Designing a minibinder against the regulatory protein PchR

The target was the regulatory protein PchR from Cyanophyceae, or possibly one domain of it. Its binding site was a largely helical surface, where hydrophobic patches lay among many arginines and lysines.

Target sequence: MHQVVQQILNCPYQGLTRRLYLESKAIELIALRLDPSFDKKFPDGILKLRSDDVDRLQHAKDILLKDLENPPSLLKLAQQVGLNDYKLKRGFKQLFGTTVFGYLHDYRMQQAYQLLEVEELNITEVSLQVGYNSLSSFNRAFKKKFGINPSKLSN

Starting binder, 66 residues: SREERIRELYRELDEYLDRAAINFEPMAALDPDDPLERPEFEASRAQFRYNLDVAVDILEQLVDAN

Predicted complex (target, then binder):
């Protein structure tokens, strides 16, 4: 049994204080679940992916990347490939190592880098081509990903 | 039985903690100032809050059953 769970079962508070304490403990349990270095989670949340689920997740990736300007919502994407929302989010992370929108974000930035390096497009043209409608959001995302401003690469 | 109820509460807790976690990751990665990403940011935040609240309700039931 988890040490945090023992603290919960031994909660010394009542009323509003108890609710707040239990919320803090729920957040702690979520944080432990998100930490890749932490060994112990509640027994078994690993989603068992069937082979047809793997095919559907590959299809979801293809749909996601087909139109960088107009990606589908996660709900629409799940519906298009025949998965529920939970299976899409959980299975996509398990299969591809990142969240659905994290994958899209990385792909947009990689495409932007290539276009800035080898094409004669200006920063505004590149940002639009990879699906940004705000130059400030593009610049911020690019610098966050690569550590330099897009202007460093632009000719 | 009480024991069966407690086991079911732990199973439900694990489910809702996992549901909250899968919505927190995109919430942390998405840019709320980017109009392309804001709808999914808001949806993930709402789903995180909802699943967290269910998890807390389950924790209250576990404390009461203890």

All structures and all shifts in binding described here came from computation, not from experiment.

The binder began with two helices. The first laid Leu17 against target Leu29, Ile30 and Arg33, and offered acidic side chains to target Arg33, Arg90 and Lys93. The second set Leu52, Val56, Leu59 and Val63 along a patch that included target Ile8, Leu22, Ala26 and Ile27. Each candidate was made from, and compared with, the best design so far, called the template.

The first candidate was D14E/E40D. Binder Asp14 had formed a salt bridge with target Arg33 and touched Phe42, while binder Glu40 had rested against target Leu74 and Phe101, hydrogen bonding to the Leu74 backbone. The predicted effect was negative. Both polar links survived and position 40 picked up target Ser73, but both phenylalanine contacts at the edited positions disappeared, suggesting that keeping the charges was not enough.

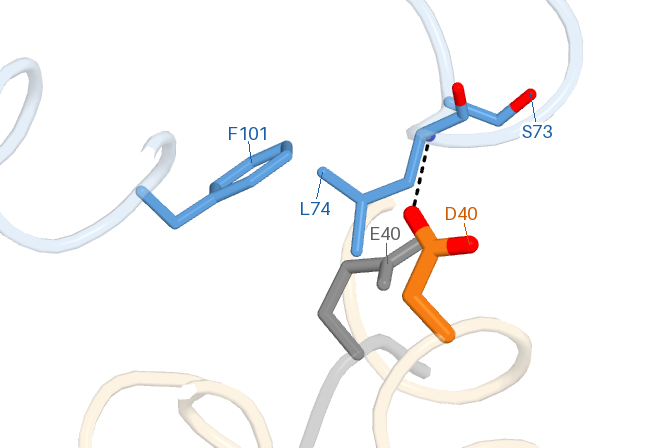
E40D beside target Ser73, Leu74 and Phe101, with the old side chain gray, the new one orange and target residues blue. The close-ups each come from a single predicted structure, whose polar contacts are dashed; the text counts only contacts that most of the models share.

Next, E40D alone shortened the glutamate that touched target Leu74 and Phe101. Here too the predicted effect was negative. The aspartate held on to Leu74 and met target Ser73, but fell short of Phe101. That lost reach may explain the cost in this setting.

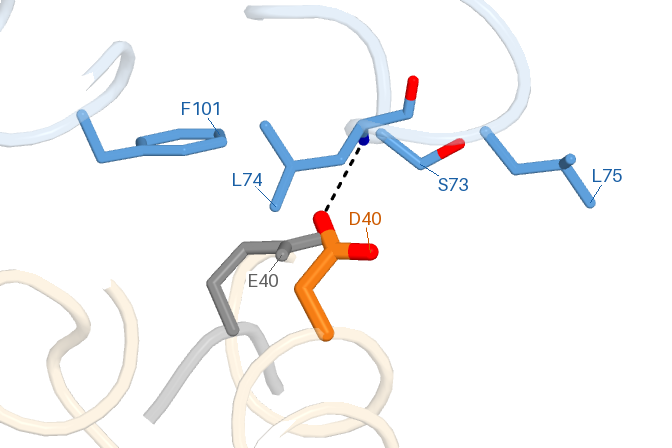
E40D with target Ser73, Leu74, Leu75 and Phe101.

I22M/F24L/L59Y changed three hydrophobic residues. Binder Ile22 had lain against target Tyr86, Lys89 and Arg90, Phe24 against target Leu34, and Leu59 against target Ile8, Leu22 and Ala26. The predicted effect was strongly negative. The methionine lost Tyr86 and the new leucine only grazed the target, although the tyrosine added target Leu29. Looser packing along the first helix and a bulky, partly polar ring on the second could both have contributed.

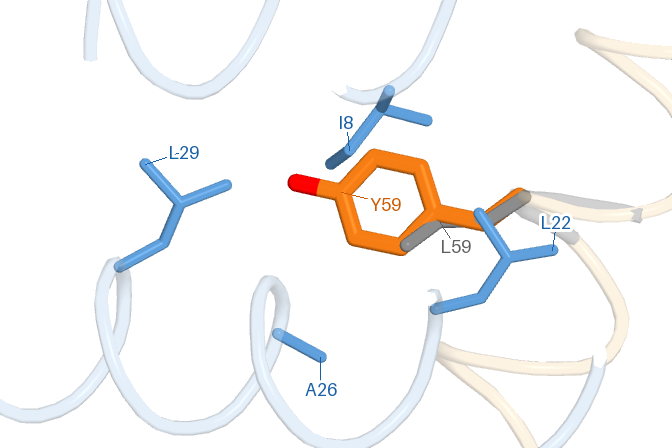
L59Y among target Ile8, Leu22, Ala26 and Leu29.

Y10W/E40D/D64L replaced a tyrosine touching target Val5, the glutamate beside target Leu74 and Phe101, and an aspartate paired with target Arg18. Predicted binding was essentially unchanged. The tryptophan spread onto target Leu9 and Phe42, and binder Asp40 this time retained Phe101. Position 64 lost its salt bridge, but binder Glu60 took over the pairing with Arg18, so gains and losses may have cancelled.

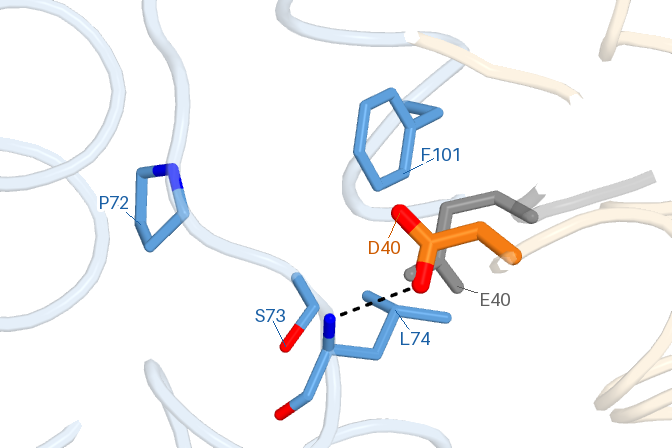
E40D near target Pro72, Ser73, Leu74 and Phe101.

L62R put a charge in place of a leucine that only brushed target Leu9. Its predicted effect was negative. The arginine found no lasting partner. New contacts appeared near the binder's N-terminus, but binder Leu17, Asp18 and Asn66 each lost some packing, so the cost was possibly indirect.

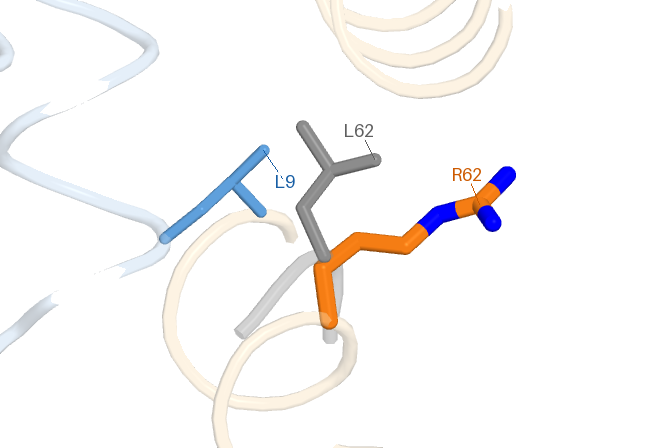
L62R beside target Leu9.

L59F enlarged the leucine seated against target Ile8, Leu22 and Ala26. The effect on predicted binding was negative. The ring kept those neighbours and added target Lys25 and Leu29, so the contacts alone did not explain the result. Together with the earlier tyrosine, it suggested that an aromatic ring fitted this patch less comfortably than leucine.

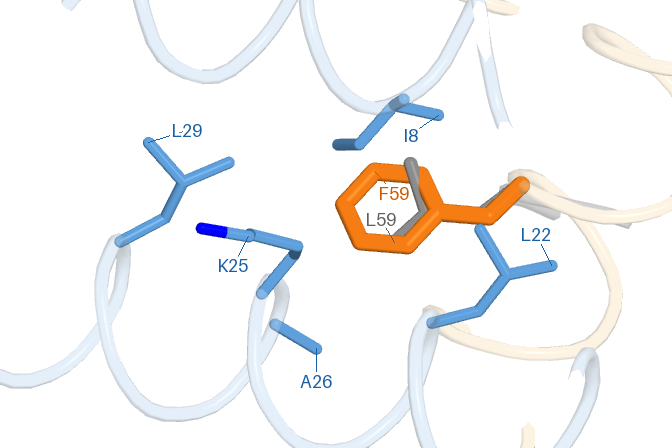
L59F among target Ile8, Leu22, Lys25, Ala26 and Leu29.

N66M altered the binder's terminal residue, which had touched target Leu9 and hydrogen bonded to its backbone. The predicted effect was neutral. Methionine preserved the packing without the bond, which was probably worth little at a chain end, where water can compete.

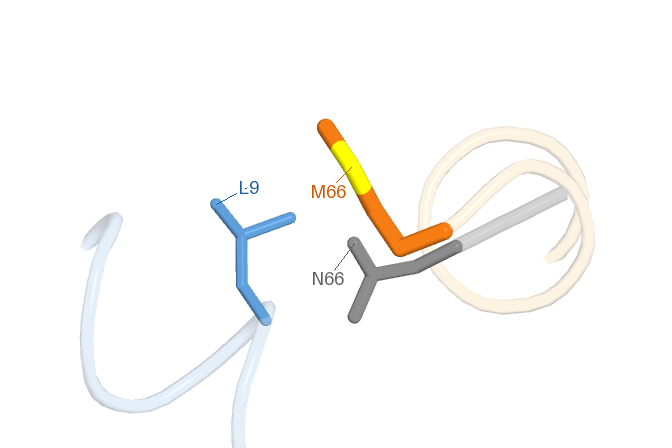
N66M beside target Leu9.

L13A trimmed a leucine that leaned on target Phe42. Predicted binding stayed about level. Alanine made no persistent contact, while small gains and losses appeared elsewhere. The leucine's contact seemed dispensable, perhaps because packing by other residues compensated.

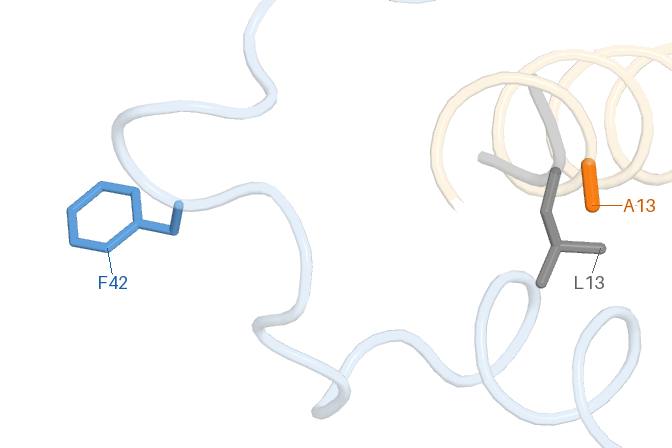
L13A beside target Phe42.

In L17V/D18R/D34L, binder Leu17 had covered target Leu29, Ile30 and Arg33. Binder Asp18 had bridged to target Arg33 and Arg90 and hydrogen bonded to Tyr86, and binder Asp34 had touched target Ser137. The edits made little predicted difference. The binder shifted, valine kept the leucine's neighbours, position 34 came free, and the new arginine sat against the like charge of Arg33. The contacts did not explain why losing the salt bridges cost so little.

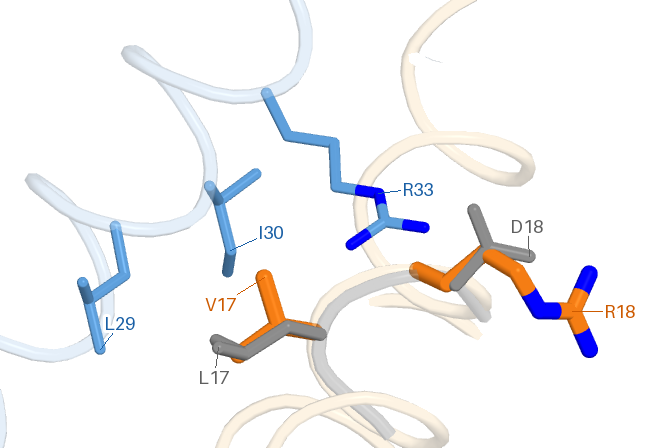
L17V and D18R with target Leu29, Ile30 and Arg33, the old binder overlaid on the new pose.

F48L removed a ring that rested on target Ile30. This was neutral for predicted binding. The leucine did not stay in touch with the target, but binder Phe24 now reached Ile30 and plausibly filled the vacancy.

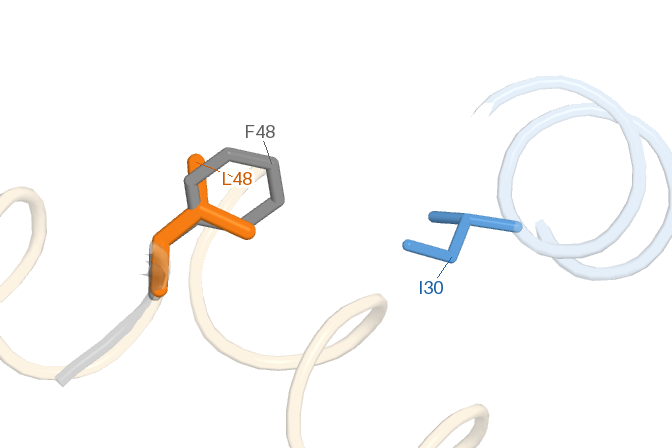
F48L beside target Ile30.

R19K/N23R/F24E replaced an arginine lying on target Tyr86, an asparagine hydrogen bonded to target Lys89, and the phenylalanine on target Leu34. No appreciable effect was predicted. The binder settled into a different position, with Lys19 and Arg23 disengaged and Glu24 still against target Leu34. Binder Asp18 also lost its hold on target Tyr86 and Arg90, and no new contact accounted for this tolerance.

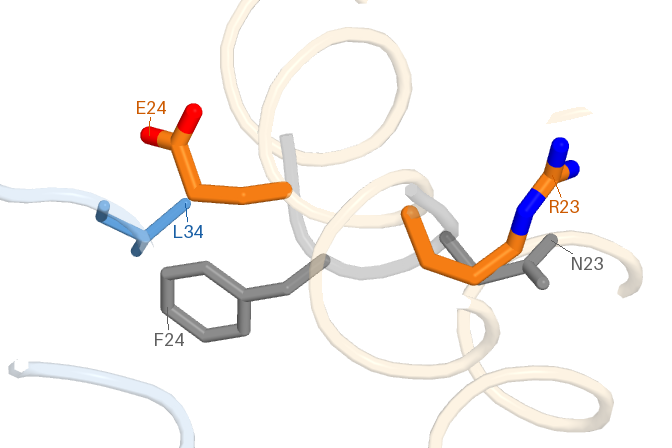
F24E and N23R with target Leu34, the old binder overlaid on the new pose.

Y10Q/E60D changed the tyrosine on target Val5 and a glutamate that paired with target Arg19 and touched Leu22. The pair had a negative predicted effect. Glutamine let go of Val5, while the aspartate kept Leu22 but switched its salt bridge to target Arg18. The shorter acid may have been unable to reach the more useful partner, though neither edit was tested alone.

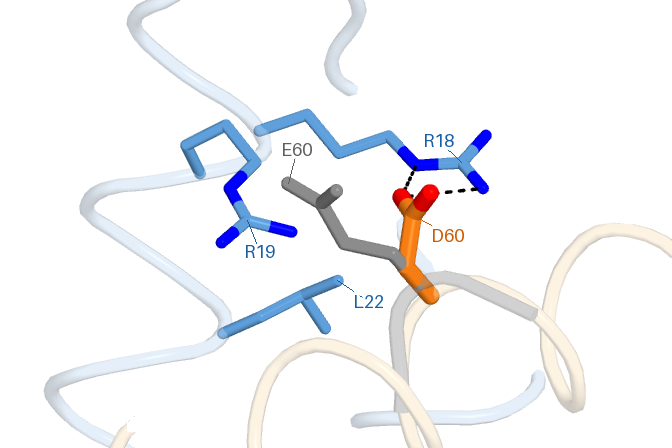
E60D with target Arg18, Arg19 and Leu22.

A29D placed an acid at the end of the first helix, where alanine had made no lasting contact. The predicted effect was positive. Binder Asp29 hydrogen bonded to target Thr99, lay against Gly102 and made a backbone hydrogen bond with His105. It probably helped by turning an idle position into a polar anchor. This candidate replaced the starting design as the template.

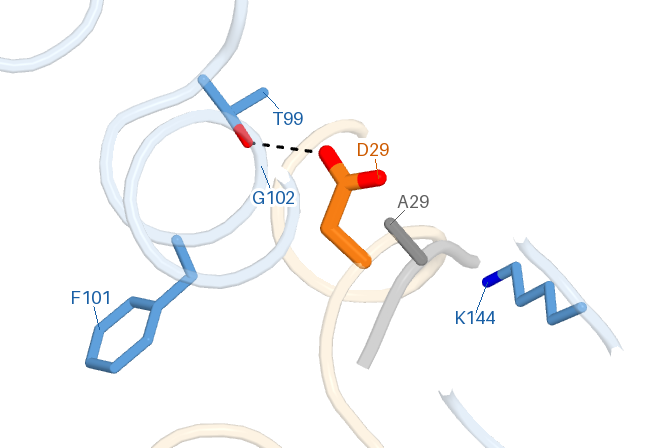
A29D with target Thr99, Phe101, Gly102 and Lys144.

A20V/L30K/L52I followed. Binder Ala20 had touched target Ile30, Leu30 had touched target Phe101, and Leu52 had sat against target Glu23, Ala26 and Ile27. The predicted effect came out negative. Positions 20 and 30 kept their partners, but the isoleucine traded its neighbours for target Ile30, from which binder Leu17 withdrew. Two beta-branched side chains may have crowded that spot.

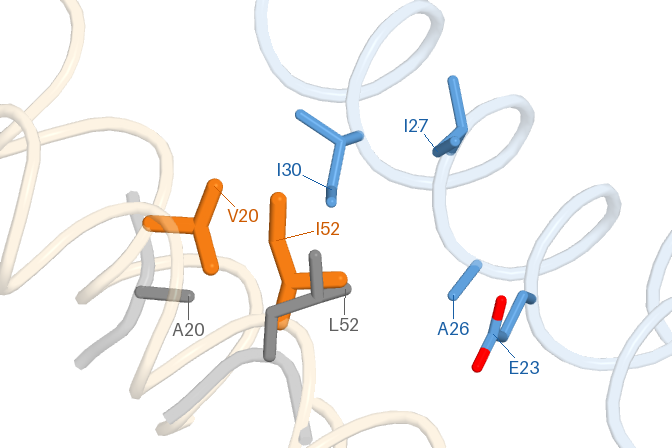
L52I and A20V with target Glu23, Ala26, Ile27 and Ile30.

E25R/D53G replaced a glutamate that touched target Leu34 and formed a salt bridge with Lys93, along with an aspartate that scarcely reached target Arg19. A negative effect was predicted. The arginine gained a hydrogen bond to the backbone of target Arg33 but brought positive charge close to Lys93. Repulsion was a likely cause, and glycine may also have loosened the second helix, whose Arg49 lost its bridge to target Glu23.

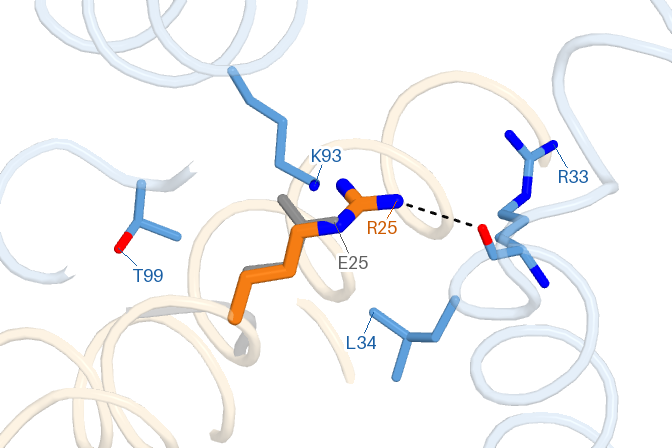
E25R with target Arg33, Leu34, Lys93 and Thr99.

Y10N/L17D put small polar residues in place of the tyrosine on target Val5 and the leucine on target Leu29, Ile30 and Arg33. Together their predicted effect was positive. Asparagine stood clear of the target, the aspartate stayed against Ile30 and Arg33, and binder Asp14 and Ala21 made new contacts with Arg33. Extra negative charge near that arginine may have helped, although binder Asp17 formed no salt bridge and neither edit was isolated. Both joined A29D in the template.

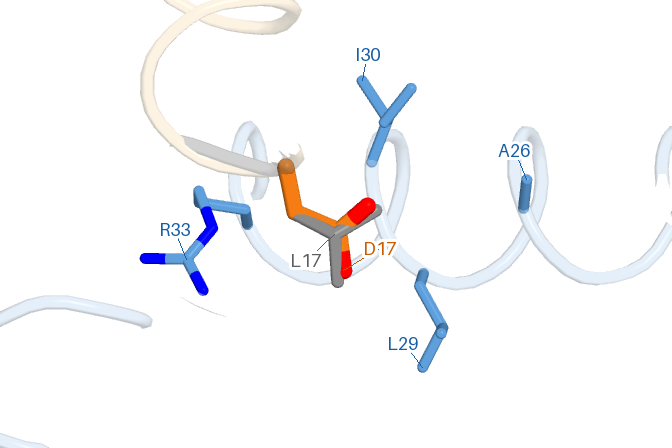
L17D with target Ala26, Leu29, Ile30 and Arg33.

R19F/P26T/E40D changed an arginine that by now had no regular partner, a proline touching target Leu74, and the glutamate on target Leu74 and Phe101. The effect on predicted binding was positive, and all three edits were kept. Binder Phe19 lay against target Tyr86, Thr26 met target Lys89, and Asp40 touched target Ser73 and Leu74, retaining the backbone hydrogen bond. Since E40D alone had been unfavourable, the aromatic contact or the threonine more plausibly supplied the gain, though the template had changed in between.

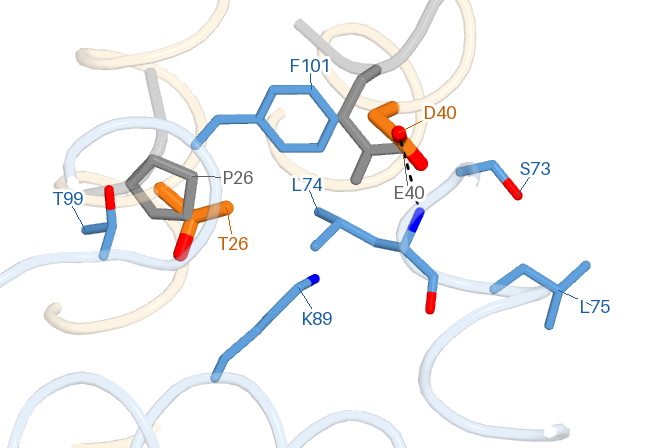
E40D and P26T with target Ser73, Leu74, Leu75, Lys89, Thr99 and Phe101.

That candidate was the best overall. It carried Y10N/L17D/R19F/P26T/A29D/E40D, its interface was modelled with confidence, and the predicted effect relative to the start was strongly positive.

Final binder: SREERIRELNRELDEYDDFAAINFETMADLDPDDPLERPDFEASRAQFRYNLDVAVDILEQLVDAN

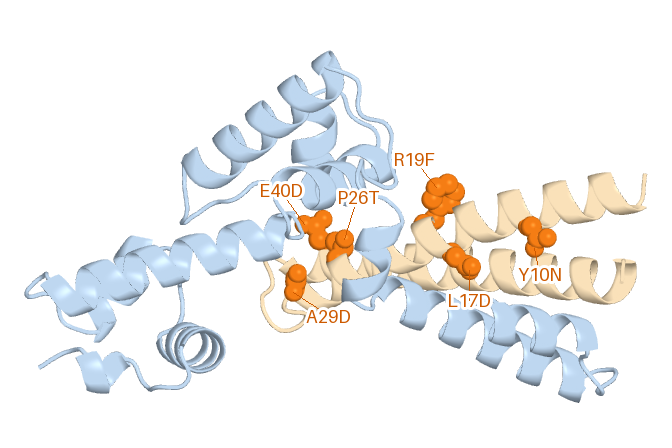
The final complex, with the target pale blue, the binder pale orange and side chains that differ from the start as orange spheres.

Overall, the predictions favoured a binder with an aliphatic face on one helix and many acids on the other. Binder Leu52, Val56, Leu59 and Val63 covered the patch around target Leu22 and Ala26, flanked by Arg49, Asp57 and Glu60 in salt bridges. On the first helix, binder Asp14, Asp18 and Glu25 paired with target Arg33, Arg90 and Lys93, although Asp18 proved replaceable in one combination. Binder Phe19 and Ile22 supplied hydrophobic packing against target Tyr86. Binder Asp29, reaching target Thr99, was the only gain traced to a single edit, whereas Asn10, Asp17, Phe19 and Thr26 were favoured only in groups.

The predictions tolerated substitutions at binder positions 13, 48 and 66. They disfavoured an aromatic ring at 59, arginine at 62 and a shorter acid at 40 on its own. With less certainty, because other edits came along, they also argued against positive charge at 25, beta-branching at 20 and 52, and a shorter acid at 60.